Researcher: A proline on a loop of the target lies against aromatic rings of our starting nanobody. The target is a bacterial ASCH domain-containing protein, and numbering runs sequentially along each chain, without an antibody scheme.

Target: MRILKLAVKEKYFNEIKQGTKTEEYRLVKKYWGKRLLKEYDEVHITLGYPRKDEKEKILKFKWASYEVKTIQHDEFGAAPVRVYAIKLEERIYD

Starting nanobody: DVQLVESGGGLVQAGGSLRLSCAASGFTFSDNDMYWGRQAPGKGREWVSGILVDPIVIAYASSVKGRFTISRDNAKNTLYLQMNNLKPEDTALYYCAKLDDGSPDRPTFDDYFYWGQGTQVTVSS

Predicted complex (target, then binder):
Amino acid sequence: MRILKLAVKEKYFNEIKQGTKTEEYRLVKKYWGKRLLKEYDEVHITLGYPRKDEKEKILKFKWASYEVKTIQHDEFGAAPVRVYAIKLEERIYD
Amino acid sequence: DVQLVESGGGLVQAGGSLRLSCAASGFTFSDNDMYWGRQAPGKGREWVSGILVDPIVIAYASSVKGRFTISRDNAKNTLYLQMNNLKPEDTALYYCAKLDDGSPDRPTFDDYFYWGQGTQVTVSS
């Protein structure tokens, strides 16, 4: 099983948990370009870097897809930025 | 090692023009999206304009659209902001910025940009 782990701030963790945020963004840079070429089974959204017993700080999704787009989002001060938009569509519950 | 040095600020009467420059070093300028921001006295820093590369996208904050023009000269590693029809509310410290190629584990906003030291623009009525 190959897992993509994405640490996020509490604001965005809560939005993803509530289902109001359905994509997670990473800037189009060399690191993410290489990392997203790999095949993944699951995406795990974490609140910071939780211990394994802190299950409430981990949201699991089936890996689906990503797209490249330009966004203006508060997390970047409304500046237009190019991102990989990682789709968070099918949540996995334990 | 990243340096962004702004220049071209000054005192100008309302309706006047200024051209700001930003000399960049320590990174491959032509590969990087570049931005102008500004901070008025007693206020937070705000985005003014951006020029993204590959594909090229140029964008402006609504308050400056039609009056300001962002451009770049990759041979000189220099970013420009042409400011026309200046207004007193344009008075601010103007900053050049680039996106930081920081750690993928740093999801905070302030970690996404390197900012220059700024150049003062003062518009008198």

Modeller: All the structures and changes in binding here are computed predictions, with nothing measured experimentally.

Researcher: What does Tyr35Arg do in the binder's CDR1?

Modeller: Predicted affinity decreases. The tyrosine rests against target Ala79 and that proline, Pro80, and hydrogen bonds to the proline's backbone. With arginine, the binder cannot be placed reliably, so I can only infer that a flexible, charged side chain suits this small nonpolar patch poorly.

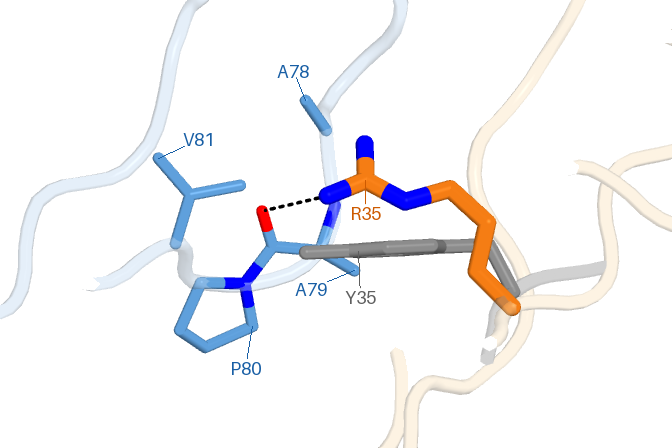
Tyr35Arg is shown by target Ala78, Ala79, Pro80 and Val81, with the old side chain gray, the new one orange and target residues blue. These views use one predicted model apiece and draw its polar contacts as dashes; the text counts only contacts that most of the models share.

Researcher: And Leu52Phe, in CDR2?

Modeller: It is predicted to be harmful. The leucine fits against target Pro80 and Val81, whereas the phenylalanine candidate has no dependable binding geometry. Both are hydrophobic, so the ring's size or shape may be the problem.

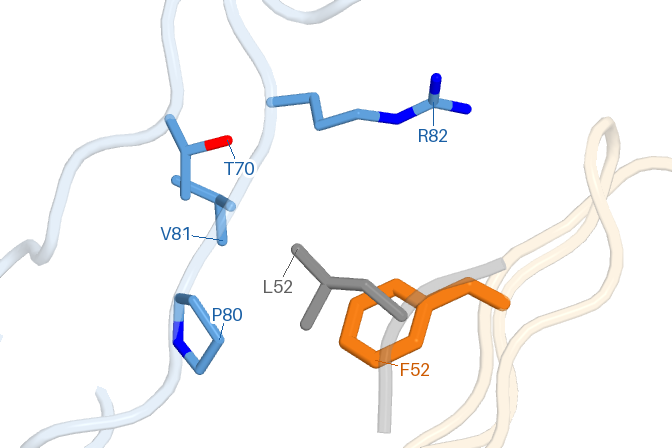
Leu52Phe is shown with target Thr70, Pro80, Val81 and Arg82.

Researcher: What about Val53Tyr next door?

Modeller: Predicted affinity hardly changes. The valine's backbone hydrogen bonds to target Arg82, while the tyrosine has no consistent contact. Binder Leu52 and Pro55 lose packing against target Val81 and Arg82, respectively, but the backbone of binder Asp54 picks up a bond to Arg82, perhaps compensating. Valine stays.

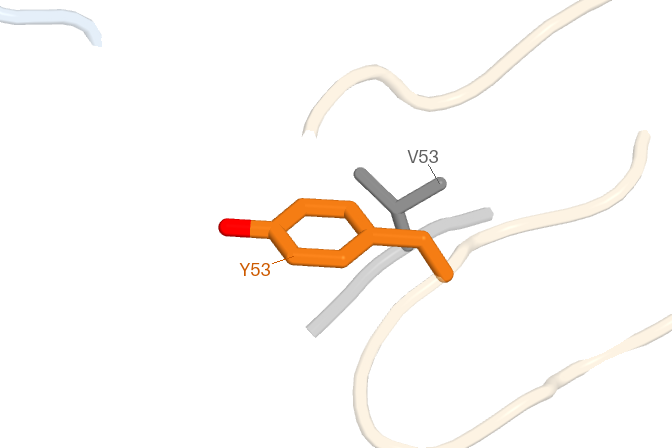
Val53Tyr is shown with no target residue near enough to draw.

Researcher: How does Pro104Asp fare in CDR3?

Modeller: It is predicted to be harmless, without being a gain. Like the proline, aspartate lies against target Tyr31 and Trp32, and it adds a hydrogen bond to Tyr31 and a salt bridge to target Arg35. Binder Pro55 loses its packing with target Arg82. That loss, or the cost of stripping water from a charge, may offset the new bonds. Proline stays.

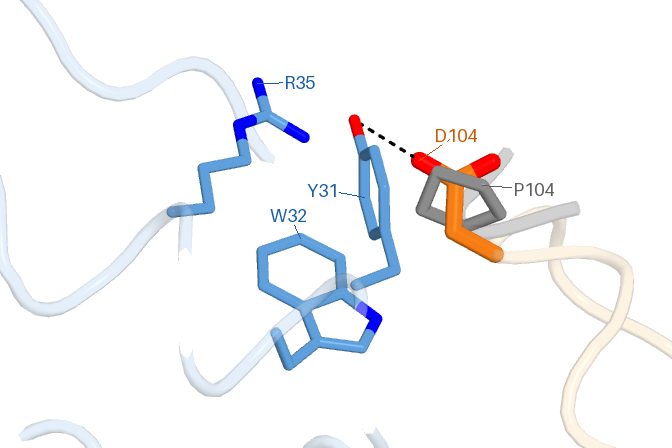
Pro104Asp is shown with target Tyr31, Trp32 and Arg35.

Researcher: What happens with Tyr35Phe?

Modeller: Predicted affinity falls. Phenylalanine retains the ring that meets target Ala79 and Pro80, yet no reliable complex emerges. Only the hydroxyl is missing, which suggests that its hydrogen bond to the Pro80 backbone matters.

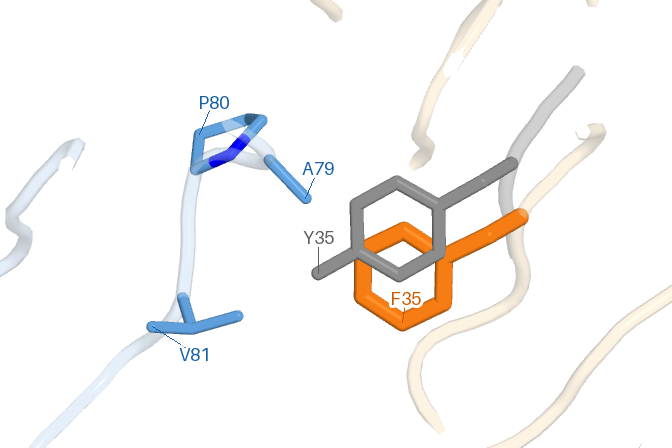
Tyr35Phe is shown with target Ala79, Pro80 and Val81.

Researcher: And Phe109Gln, in CDR3?

Modeller: The substitution is predicted to be harmful. The phenylalanine covers target Phe76 and Gly77, and with glutamine the binder's placement becomes uncertain. A polar amide probably cannot replace that broad nonpolar face. The starting design remains the running best.

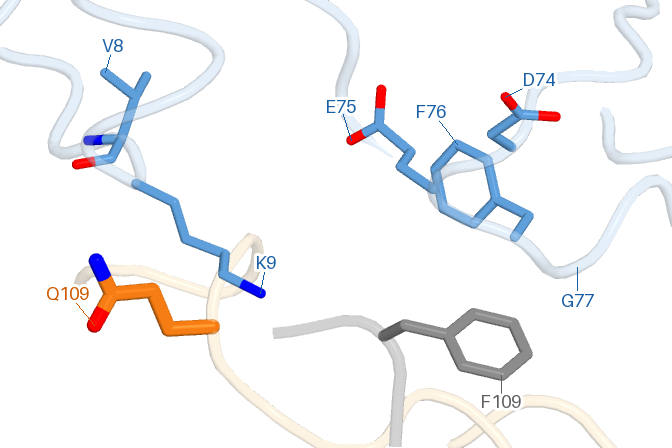
Phe109Gln is overlaid on the earlier design's pose, near target Glu75, Phe76 and Gly77.

Researcher: What comes of reversing a CDR2 charge with Asp54Arg?

Modeller: Predicted affinity increases, and this candidate becomes the running best. Either side chain only grazes target Arg82, and binder Pro55 loses its packing there, so the contacts do not explain the gain.

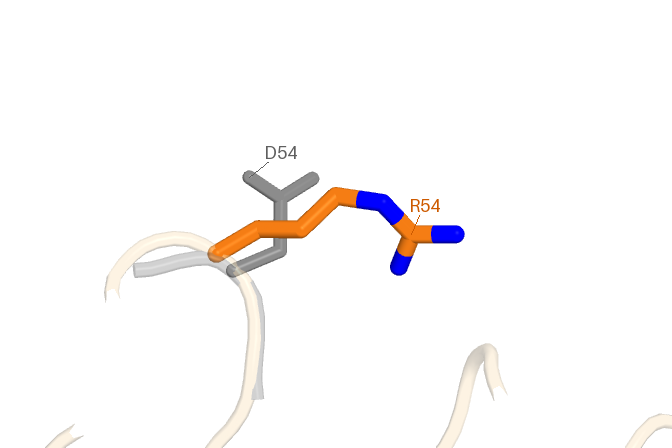
Asp54Arg is shown with no target residue within drawing distance.

Researcher: On that background, what does Pro104Gln do?

Modeller: Predicted affinity stays about level. In the running best, the proline merely brushes target Arg26, while glutamine settles against target Tyr31. As with aspartate, an added contact here brings no evident benefit, and proline is kept.

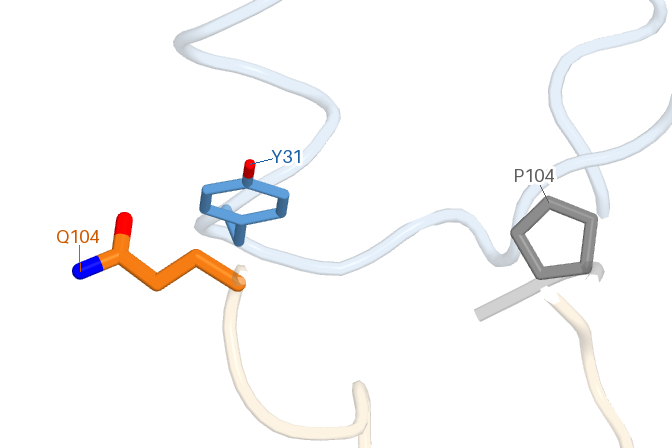
Pro104Gln is shown by target Tyr31, with the old binder overlaid on the new pose.

Researcher: What about Asp101Glu and Arg106Tyr together in CDR3?

Modeller: The pair is predicted to be helpful, and both carry forward. Asp101 scarcely reaches target Lys29, whereas the longer glutamate hydrogen bonds to the backbone of target Lys30. Arg106 has no stable partner, but tyrosine lies along target Ala7, Val8 and Lys9, while binder Pro107 loses its contact with Lys9. Longer reach and new packing could both contribute, and this candidate cannot separate them.

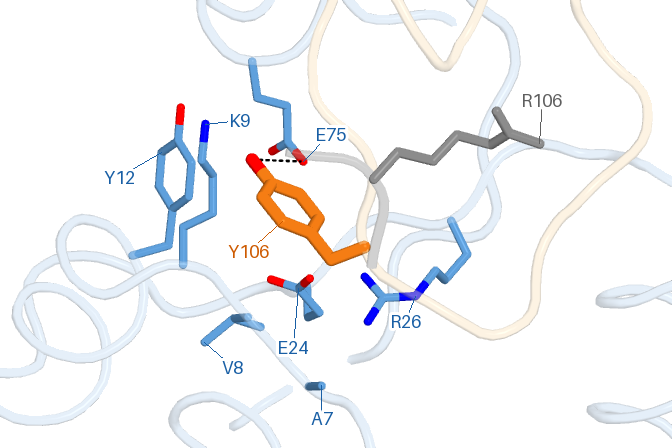
Arg106Tyr is shown by target Ala7, Val8, Lys9, Tyr12, Glu24 and Arg26, with the old binder overlaid on the new pose.

Researcher: And Tyr112Leu, further along CDR3?

Modeller: Predicted affinity rises, giving a new running best. Leucine keeps the tyrosine's packing against target Leu27 and Phe76 but gives up its hydrogen bond to target Glu75. The backbones of binder Glu101 and Ser103 gain hydrogen bonds to target Lys29, and binder Asp105 now rests against target Arg26. A smaller hydrophobic side chain may let the loop seat better.

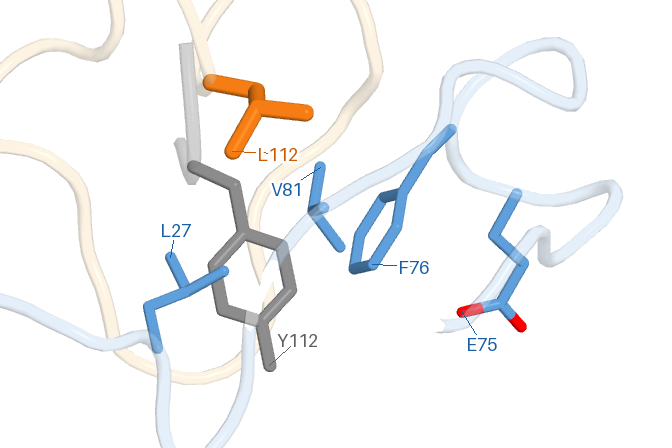
Tyr112Leu is shown with target Leu27, Glu75, Phe76 and Val81.

Researcher: How do Val57Trp in CDR2 and Tyr106Leu fare together?

Modeller: Predicted affinity decreases sharply, and neither is kept. Val57 only skims target Arg82, while tryptophan leans on target Thr70. In the running best, Tyr106 contacts target Val8, Lys9 and Tyr12 and hydrogen bonds to Glu24 and Arg26. Leucine lies against target Ala7, Val8 and Lys9 but cannot make those bonds. Binder Glu101 also loses packing with target Lys29 and Lys30, as does binder Asp105 with Arg26. Losing the tyrosine is a plausible cause, though the bulky tryptophan may share the blame.

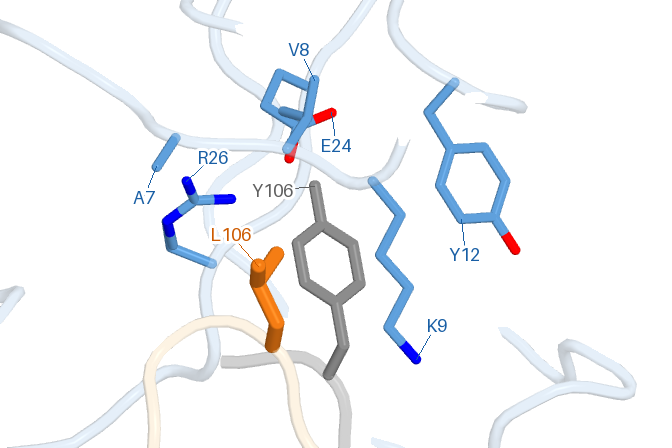
Tyr106Leu is shown with target Ala7, Val8, Lys9, Tyr12, Glu24 and Arg26.

Researcher: What does Asp100Asn do in CDR3?

Modeller: It is predicted to be neutral. Both residues make only glancing contact with target Lys29, so the charge seems to matter little here. Aspartate stays.

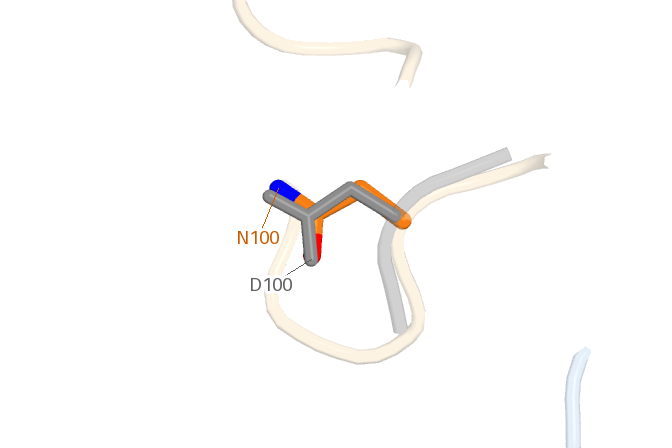
Asp100Asn is shown without target residues, as none is close enough.

Researcher: And Phe113Met, in the same loop?

Modeller: Predicted affinity drops, so phenylalanine stays. Its ring just brushes target Ala79, methionine has no lasting target contact, and binder Tyr106 gains packing against target Arg26. These contacts do not account for the drop, although the ring might support the loop's own shape.

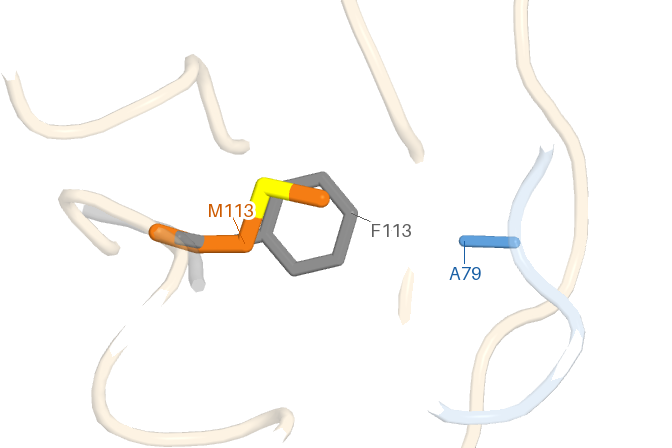
Phe113Met is shown with target Ala79.

Researcher: What about Arg54His with Tyr106Trp?

Modeller: Together they are predicted to be harmful, and both are dropped. Histidine, like arginine, hardly meets target Arg82. Tryptophan leaves the tyrosine's site around target Val8, Tyr12 and Glu24 for target Tyr25, Leu27, His73 and Phe76, with a hydrogen bond to Glu75. Binder Glu101 loses its backbone bond to target Lys29. The larger ring may not fit the original site, but its effect cannot be separated from the histidine's.

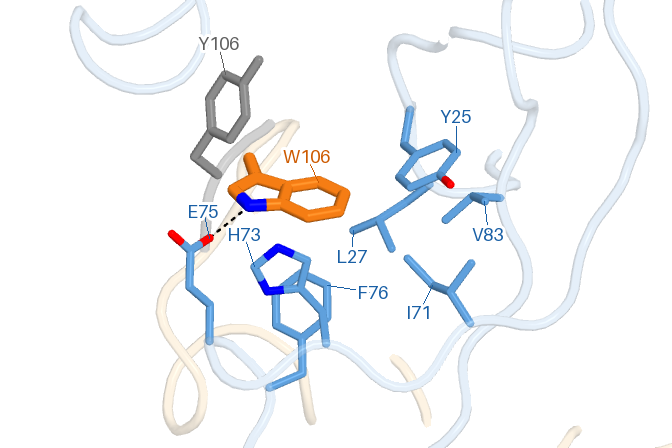
Tyr106Trp is shown with target Tyr25, Leu27, His73, Glu75 and Phe76.

Researcher: What does Tyr106Arg, restoring the starting residue, do alone?

Modeller: Predicted affinity decreases. The tyrosine's packing and its hydrogen bonds to target Glu24 and Arg26 give way to a positive charge near Arg26, which probably repels it. Binder Asp105 loses its packing and salt bridge with Arg26, and binder Glu101 its backbone bond to target Lys29. This isolates the advantage of tyrosine over arginine in this background, and tyrosine stays.

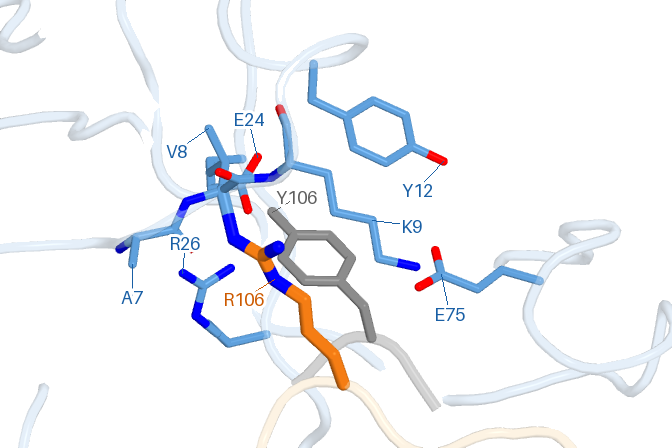
Tyr106Arg is shown with target Val8, Lys9, Tyr12, Glu24 and Arg26.

Researcher: And Ser103Ala, in CDR3?

Modeller: It is predicted to be helpful and joins the running best. Serine hydrogen bonds to target Lys29 through both backbone and side chain. Alanine keeps only the backbone bond, and binder Pro107 loses contact with target Leu27. Those losses do not explain a gain, though the hydroxyl may cost more to dehydrate than its bond repays.

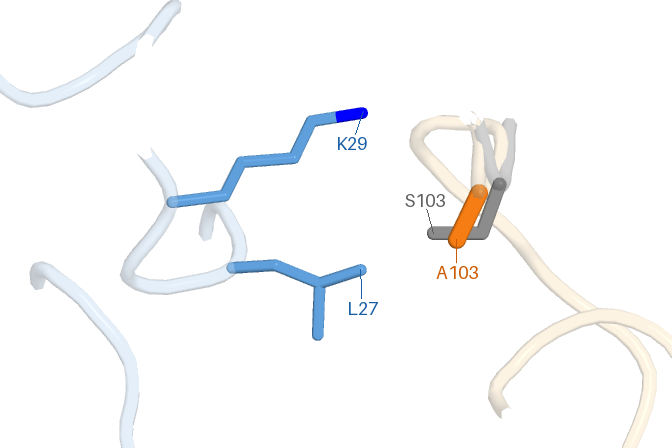
Ser103Ala is shown with target Leu27 and Lys29.

Researcher: How does Leu99Ile fare at the base of CDR3?

Modeller: Predicted affinity increases, and isoleucine carries forward. Leucine sits against target Leu27, while isoleucine only lightly touches target Leu27, Val28 and Val81. Meanwhile, the backbone of binder Arg54 gains a hydrogen bond to target Arg82. The benefit may be indirect, with branching nearer the backbone adjusting how the binder sits.

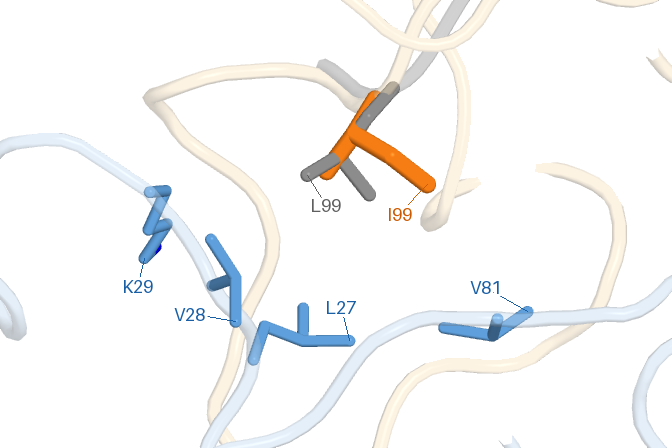
Leu99Ile is shown with target Leu27, Val28, Lys29 and Val81.

Researcher: What does Tyr35Arg do on this background?

Modeller: Predicted affinity falls steeply, and tyrosine stays. It still lies against target Ala79 and Pro80 and bonds to the Pro80 backbone, and arginine again leaves no trustworthy placement. The changes elsewhere apparently do not make this anchor dispensable.

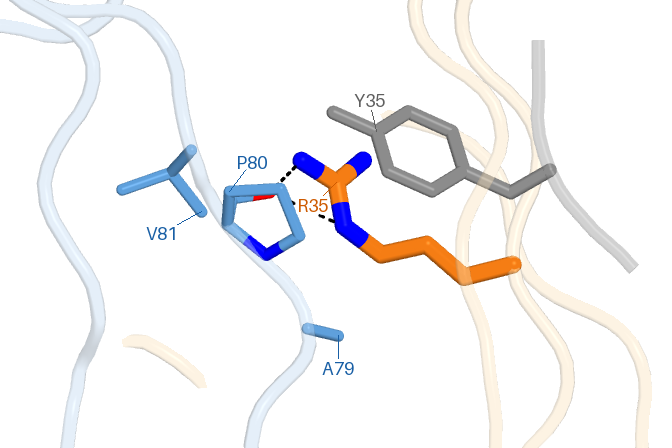
Tyr35Arg is shown with target Ala79, Pro80 and Val81.

Researcher: Which design is best overall?

Modeller: The one carrying Asp54Arg, Leu99Ile, Asp101Glu, Ser103Ala, Arg106Tyr and Tyr112Leu. Its predicted affinity is far above the starting design's, and its interface is modelled with confidence.

Final nanobody: DVQLVESGGGLVQAGGSLRLSCAASGFTFSDNDMYWGRQAPGKGREWVSGILVRPIVIAYASSVKGRFTISRDNAKNTLYLQMNNLKPEDTALYYCAKIDEGAPDYPTFDDLFYWGQGTQVTVSS

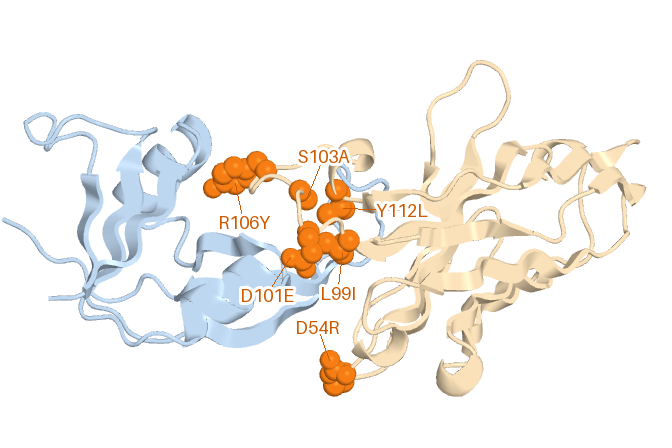
The whole final complex is shown with the target pale blue, the binder pale orange and side chains that differ from the start as orange spheres.

Researcher: So what does this target want from a binder?

Modeller: The predictions favor enclosing target Pro80 with binder Tyr35, framework Trp47, Leu52 and Ala59. Position 35 appears to need tyrosine with its hydroxyl, and 52 prefers leucine to phenylalanine. Binder residues 53 to 55 hold target Arg82 through their backbones, with arginine favored over aspartate at 54 for unclear reasons.

In CDR3, they favor tyrosine at 106, lying against target Val8, Lys9 and Tyr12 and bonding to Glu24. Target Phe76 takes nonpolar partners in binder Pro107, Phe109 and Leu112. Acidic binder residues meet the basic stretch, Glu101 at target Lys29 and Lys30 and Asp105 at target Arg26, although neither is tested alone. Alanine at 103, isoleucine at 99 and phenylalanine at 113 are preferred despite little side-chain contact with the target.

The predictions argue against replacing binder Tyr35, putting a polar side chain at 109, or bringing a positive charge at 106 close to target Arg26. Extra hydrogen bonds are no guarantee: adding them at 104 leaves predicted affinity level, while it rises with the substitutions that give them up at 103 and 112.